# Stepwise mutation of a minibinder against a Bacillales DUF3906 domain-containing protein

Target sequence: MSDASDTKETFLYRVEAELQDGRLLTVIVAAYSDQQAFHHAENHLLRHTVAPPRIDSLSLVEKKPFRRGAGYVIETAKEGF

Starting binder: SRLRVRTEEIEVEGERYTVTVEKYDELPPVKIILRQDGREYLFFGPDYEAAKEIVVAYIAWENQ

Folding the sequences together gives this model.
Amino acid sequence: MSDASDTKETFLYRVEAELQDGRLLTVIVAAYSDQQAFHHAENHLLRHTVAPPRIDSLSLVEKKPFRRGAGYVIETAKEGF
Amino acid sequence: SRLRVRTEEIEVEGERYTVTVEKYDELPPVKIILRQDGREYLFFGPDYEAAKEIVVAYIAWENQ
């Protein structure tokens, strides 16, 4: 278990994917590094996107430190899985 | 593996957002889709709570 200061930082990344058909998708992922963020975004888009074929470009447009529960209001969904 | 899809509303900082949650029964990740302003935002996490936390954090980030 990590000490109280947790030495492993996670970031939220905004990754924009331009598809060959001209659509622009924004993918938000949590990752430890830029490289991991690109891998996550690409893998997720190829596997789970609605209508996805070819990705023309993948750009990391913004990143921000991310900590679970930091300054956010979270409401639990009334219907669960 | 079976794909489960549902729609839910979440409330972030007093605003309501409708999202679609997609999950395969035996496979990560959980995918959440927010469609807003003619754009489609995709959020991925290893489980529902992680993916939802990312959605909430992103919305809070955009509201700044």
């Amino acid at each position: 278990m990590s000490d109280a200061s947790d030495t492993k930082e996670t970031f939220l990344y905004r990754v924009e994917a331009e598809l060959q058909d001209g659509r622009l998708l924004t993918v938000i992922v949590a990752a430890y590094s830029d490289q991991q963020a690109f891998h996550h975004a690409e893998n997720h888009l190829l596997r789970h996107t609605v209508a996805p074929p070819r990705i023309d470009s993948l750009s990391l447009v913004e990143k921000k430190p991310f900590r679970r529960g930091a300054g956010y209001v979270i409401e639990t969904a009334k219907e669960g899985f | 593996s079976r794909l489960r899809v549902r729609t839910e509303e979440i409330e972030v900082e007093g605003e309501r957002y409708t999202v679609t949650v997609e999950k395969y029964d035996e496979l990560p990740p959980v995918k959440i889709i927010l469609r807003q302003d003619g754009r489609e935002y995709l959020f991925f996490g290893p489980d529902y709570e992680a993916a939802k936390e990312i959605v909430v954090a992103y919305i809070a980030w955009e509201n700044q």

All structures and binding effects described here are computed, not measured.

## Step 1. p.Leu27Ser + p.Leu42Ala

Binder Leu27 has no steady target contact, while Leu42 forms backbone hydrogen bonds with target Thr26 and Ile28 and rests against Val27. Predicted binding is reduced, and the starting design stays. No reliable pose emerges; alanine may leave too little side chain to support the strand pairing.

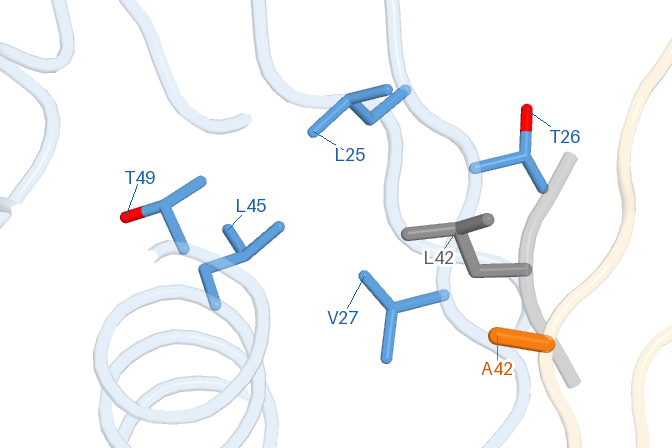
Binder p.Leu42Ala near target Leu25, Thr26 and Val27, with the old side chain gray, the new orange and target residues blue. These views use one predicted model apiece and draw its polar contacts as dashes; the text counts only contacts that most of the models share.

## Step 2. p.Pro29Leu + p.Phe43Tyr + p.Phe44Ser

Binder Pro29 touches target His44, Phe43 touches Ile28, and Phe44 lies against Val27, His44 and His48. Computed binding goes down, so the mutations are dropped. The pose is uncertain, but losing the ring that spans the target's strand and helix is a plausible cause.

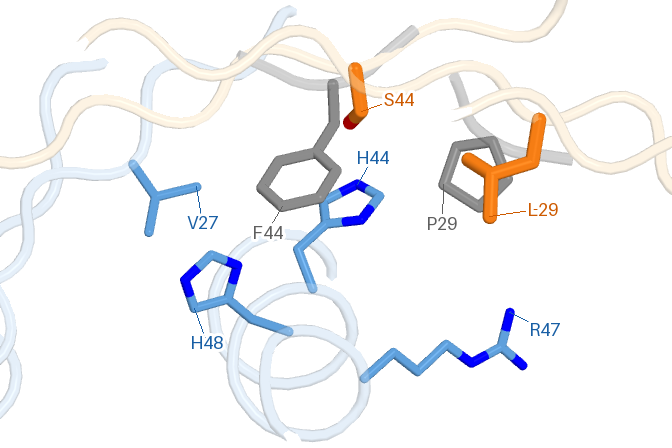
Binder p.Phe44Ser and p.Pro29Leu beside target Val27, His44, Arg47 and His48.

## Step 3. p.Pro29Asp + p.Tyr58Phe

Binder loop residue Pro29 meets target His44, and helical Tyr58 contacts Arg14 and Ile28. The modelled interaction gets stronger, making this the best design so far. In a shifted pose, Asp29 hydrogen-bonds to target His44, which proline's side chain cannot do, and Phe58 retains Ile28. Either mutation could be responsible.

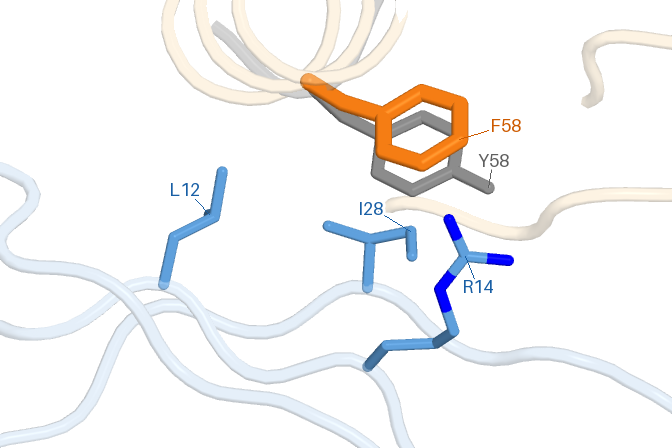
Binder p.Tyr58Phe among target Leu12, Arg14 and Ile28.

## Step 4. p.Tyr24Lys + p.Phe43Ile

Binder Tyr24 only grazes target His48 and Val50; Phe43 sits on Ile28. Predicted binding is improved, and both mutations are kept. The pose shifts again: Lys24 reaches the backbone of target Arg47 with a hydrogen bond and leans on His48, while Ile43 keeps Ile28. Binder Leu42 gains target Leu25, and Phe44 gains a backbone bond to Ile28, suggesting closer strand pairing.

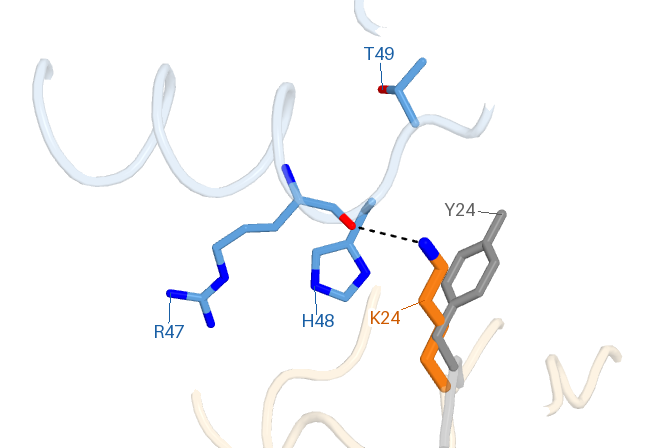
Binder p.Tyr24Lys near target Arg47 and His48, with the old binder superposed on the new pose.

## Step 5. p.Arg39Pro + p.Phe44Tyr

Binder Arg39 forms a salt bridge with target Glu16. Binder Phe44 contacts target Val27, Val29, His44 and His48, besides pairing with Ile28. The combination is predicted to be severely damaging and is discarded. No dependable pose results; proline may distort the strand, or tyrosine's hydroxyl may fit poorly in the pocket.

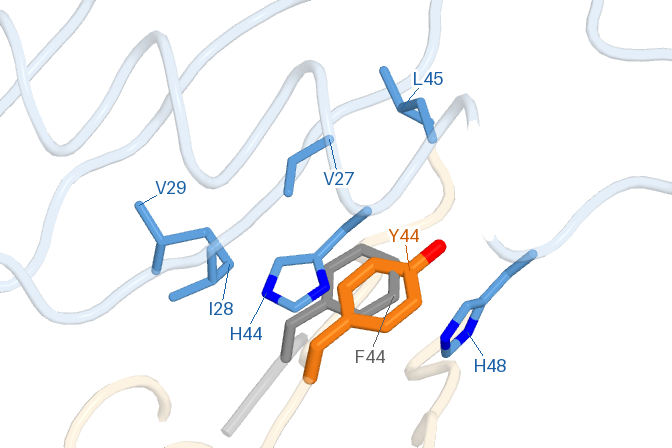
Binder p.Phe44Tyr beside target Val27, Val29, His44 and His48.

## Step 6. p.Ile10Leu + p.Lys31Leu + p.Trp61Gln

Binder Ile10 lacks stable contacts, Lys31 brushes target His48, and Trp61 covers target Leu12, Glu62, Lys63 and Lys64. Computed binding goes down sharply, and the step 4 design stands. Without a credible pose, the loss cannot be assigned to any one mutation.

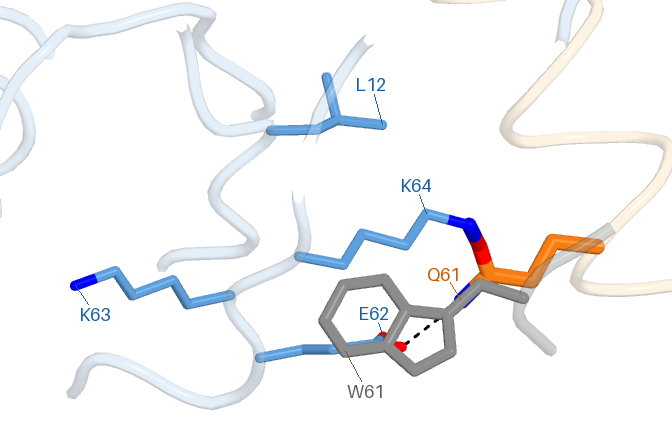
Binder p.Trp61Gln against target Leu12, Glu62, Lys63 and Lys64.

## Step 7. p.Glu53Lys + p.Glu62Val

Binder Glu53 and Glu62, both helical, form salt bridges with target Arg68 and Arg14, respectively. The modelled interaction gets much weaker, so both glutamates stay. Lys53 merely skims target Phe66, and Val62 holds no contact. Losing both bridges, while bringing positive charge toward an arginine, probably explains the drop.

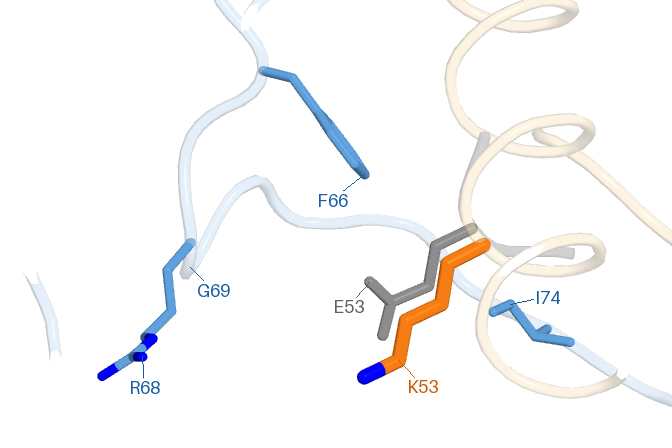
Binder p.Glu53Lys near target Phe66 and Arg68.

## Step 8. p.Ile43Lys + p.Glu49Lys

Binder Ile43 rests on target Ile28, and Glu49 lightly touches Arg68. Predicted binding is greatly reduced, and neither lysine is kept. The complex cannot be placed reliably; one lysine may disturb hydrophobic packing, and the other may repel the target arginine.

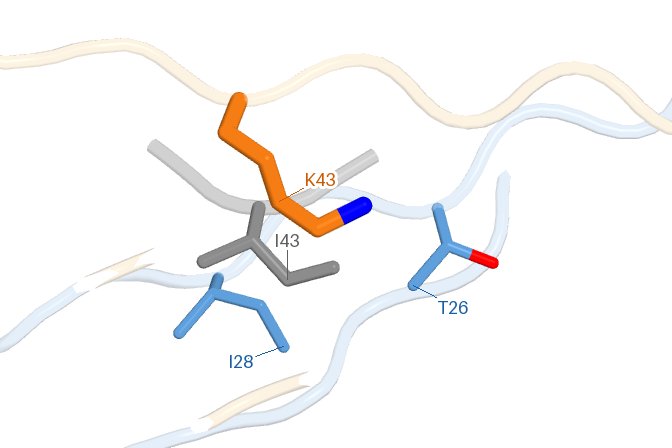
Binder p.Ile43Lys beside target Thr26 and Ile28.

## Step 9. p.Lys31Gln + p.Lys52Arg + p.Gln64Leu

Binder Lys31 grazes target His48, Lys52 lies on Ile74, and terminal Gln64 has no steady partner. The set is predicted to be damaging and is dropped. Gln31 packs against target His48 and hydrogen-bonds to it, but Arg52 loses Ile74 and Leu64 stays unengaged. The lost packing may outweigh the new bond.

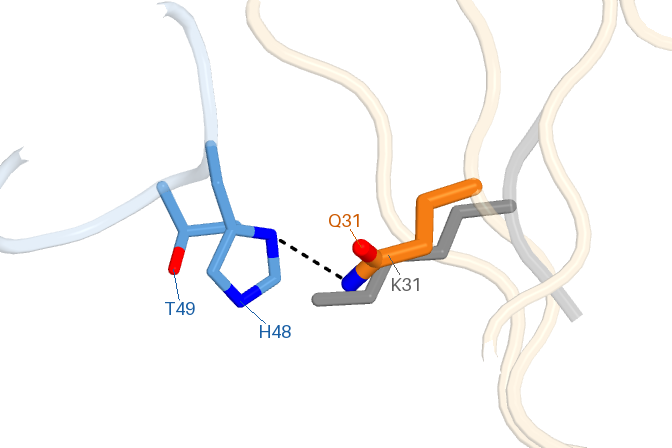
Binder p.Lys31Gln near target His48 and Thr49.

## Step 10. p.Arg6Leu + p.Phe44Tyr + p.Ala50Leu

Binder Arg6 and Ala50 just reach target Gly80 and Arg68, respectively, while Phe44 occupies its pocket between strand and helix. Computed binding goes down steeply, leaving the best design so far in place. The pose is unresolved. Tyr44, shared with step 5, is the natural suspect, though it is not isolated.

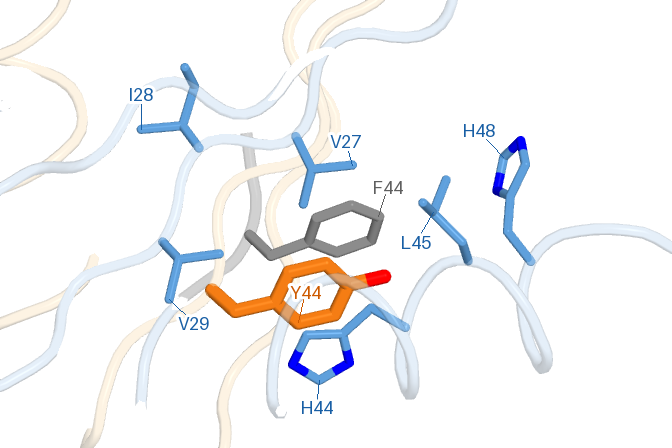
Binder p.Phe44Tyr among target Val27, Val29, His44, Leu45 and His48.

## Step 11. p.Asp29Glu + p.Val56Ile + p.Phe58Asn

Binder Asp29 hydrogen-bonds to target His44 and forms a salt bridge with Arg47; Val56 touches Tyr72 and Ile74, and Phe58 touches Ile28. The modelled interaction gets weaker, and the variant is set aside. Glu29 keeps the bridge but moves its hydrogen bond to target His48. Ile56 loses target Tyr72, while Asn58 keeps Ile28 and bonds to Arg14. Binder Leu42 also loses target Leu25, so diminished hydrophobic packing may offset the gains.

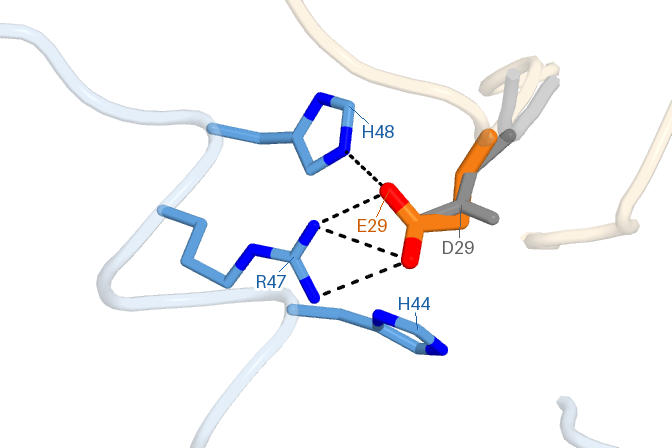
Binder p.Asp29Glu beside target His44, Arg47 and His48.

## Step 12. p.Lys24Ser + p.Trp61Tyr

Binder Lys24 engages the target's Arg47 backbone and His48, while Trp61 spreads over target Leu12 and Glu62 to Lys64. Predicted binding is strongly reduced, and both residues are retained. No trustworthy pose is found. Serine is probably too short to replace lysine's bond, although tyrosine may contribute to the loss.

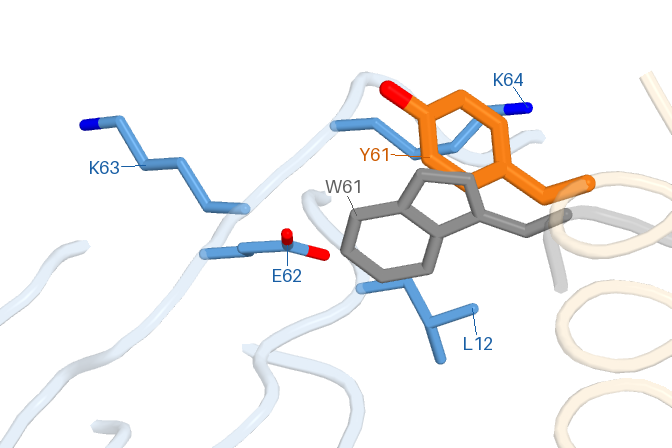
Binder p.Trp61Tyr near target Leu12 and Lys64, with the variant superposed on the earlier pose.

## Step 13. p.Arg39Ser + p.Phe44Thr

Binder Arg39 pairs with target Glu16, and Phe44 lies between the target's valines and histidines. The pair is predicted to be highly damaging and is not adopted. The binding geometry is uncertain, but threonine would probably leave much of that pocket empty.

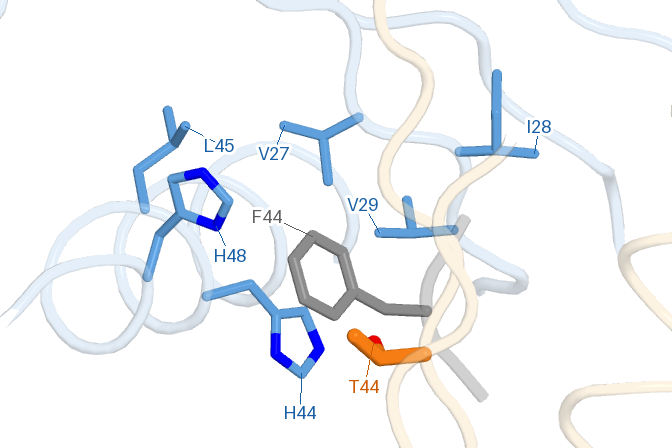
Binder p.Phe44Thr facing target Val27, Val29, His44 and His48.

## Step 14. p.Arg39Glu + p.Val55Ala + p.Trp61Met

Binder Arg39 bridges to target Glu16, Val55 has no regular contact, and Trp61 covers target Leu12 and Glu62 to Lys64. Computed binding goes up, and this becomes the best design so far. Glu39 and Ala55 make no steady contacts, Met61 keeps target Leu12 and Lys64, and binder Phe58 gains Leu12. Flexible methionine may let the helix settle, but the contacts do not clearly explain the gain. The Glu16 bridge appears dispensable, pointing to the new residues, especially at binder position 44, in steps 5 and 13.

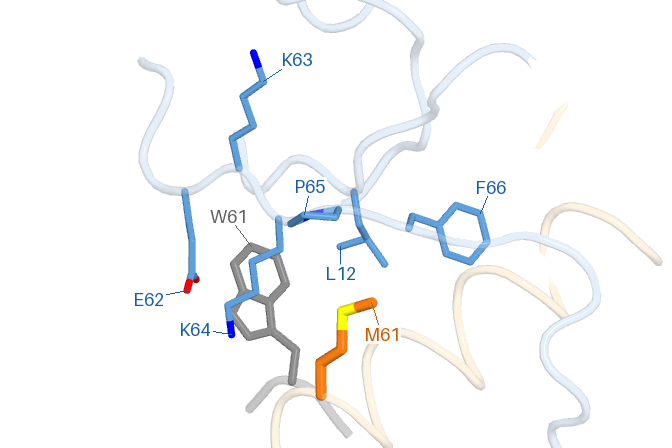
Binder p.Trp61Met near target Leu12, Lys64 and Phe66.

## Step 15. p.Tyr41Phe + p.Phe44Ser

Binder Tyr41 lies across target Thr26 and Ile28; Phe44 contacts Val27, His44, Leu45 and His48. The modelled interaction gets far weaker, so the step 14 design remains. No convincing pose forms. Removing the ring at binder position 44 seems a likelier cause than removing Tyr41's hydroxyl.

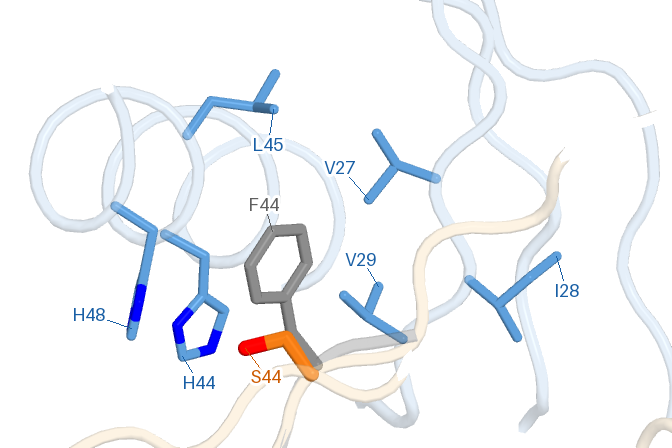
Binder p.Phe44Ser near target Val27, His44, Leu45 and His48, with the variant superposed on the earlier pose.

## Step 16. p.Glu9Thr + p.Ile10Leu + p.Met61Gln

Binder Glu9 and Ile10 have no lasting contacts, and Met61 touches target Leu12 and Lys64. The combination is predicted to be advantageous and is carried forward. Thr9 brushes target Ile74 to Thr76, Leu10 brushes Val73 and Ile74, and Gln61 keeps only Lys64. Removing a negative charge near target Glu75 may help. Leu10 and Gln61 also appear in step 6, which casts suspicion on p.Lys31Leu there, although the backgrounds differ.

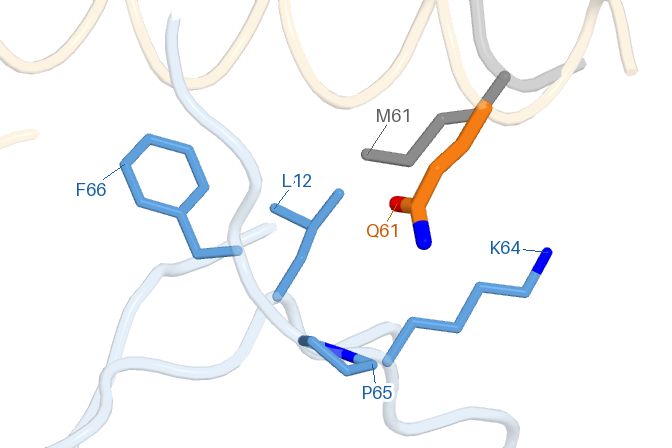
Binder p.Met61Gln beside target Leu12 and Lys64.

## The resulting design

The step 16 design is the best overall, with a confidently modelled interface and predicted binding greatly improved over the start.

Final binder: SRLRVRTETLEVEGERYTVTVEKKDELPDVKIILRQDGEEYLIFGPDYEAAKEIAVAFIAQENQ

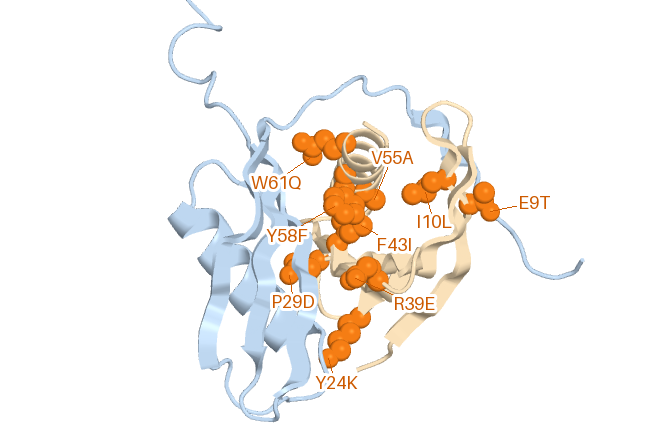
The final complex, with the target pale blue, the binder pale orange and side chains that differ from the start as orange spheres.

## What the target wants from a binder

The predictions favor a binder strand paired with target Thr26 and Ile28, carrying Tyr41, Leu42, Ile43 and Phe44. Every variant replacing Phe44, whether with serine, threonine or tyrosine, fares worse, though always alongside other mutations.

At the target helix bearing His44, Arg47 and His48, they favor a short acid at binder position 29 and lysines at 24 and 31. The binder helix supplies packing through Lys52, Ile54, Val56, Ala57 and Phe58, against target Leu12, Ile28, Ala30, Phe66, Tyr72 and Ile74. Its Glu53 and Glu62 complement target Arg68 and Arg14. Binder position 61 accepts methionine or glutamine, and position 39 needs no salt bridge.

The predictions argue against shrinking or charging the strand's hydrophobic core, placing positive charge near target Arg68, and trading hydrophobic packing for extra hydrogen bonds.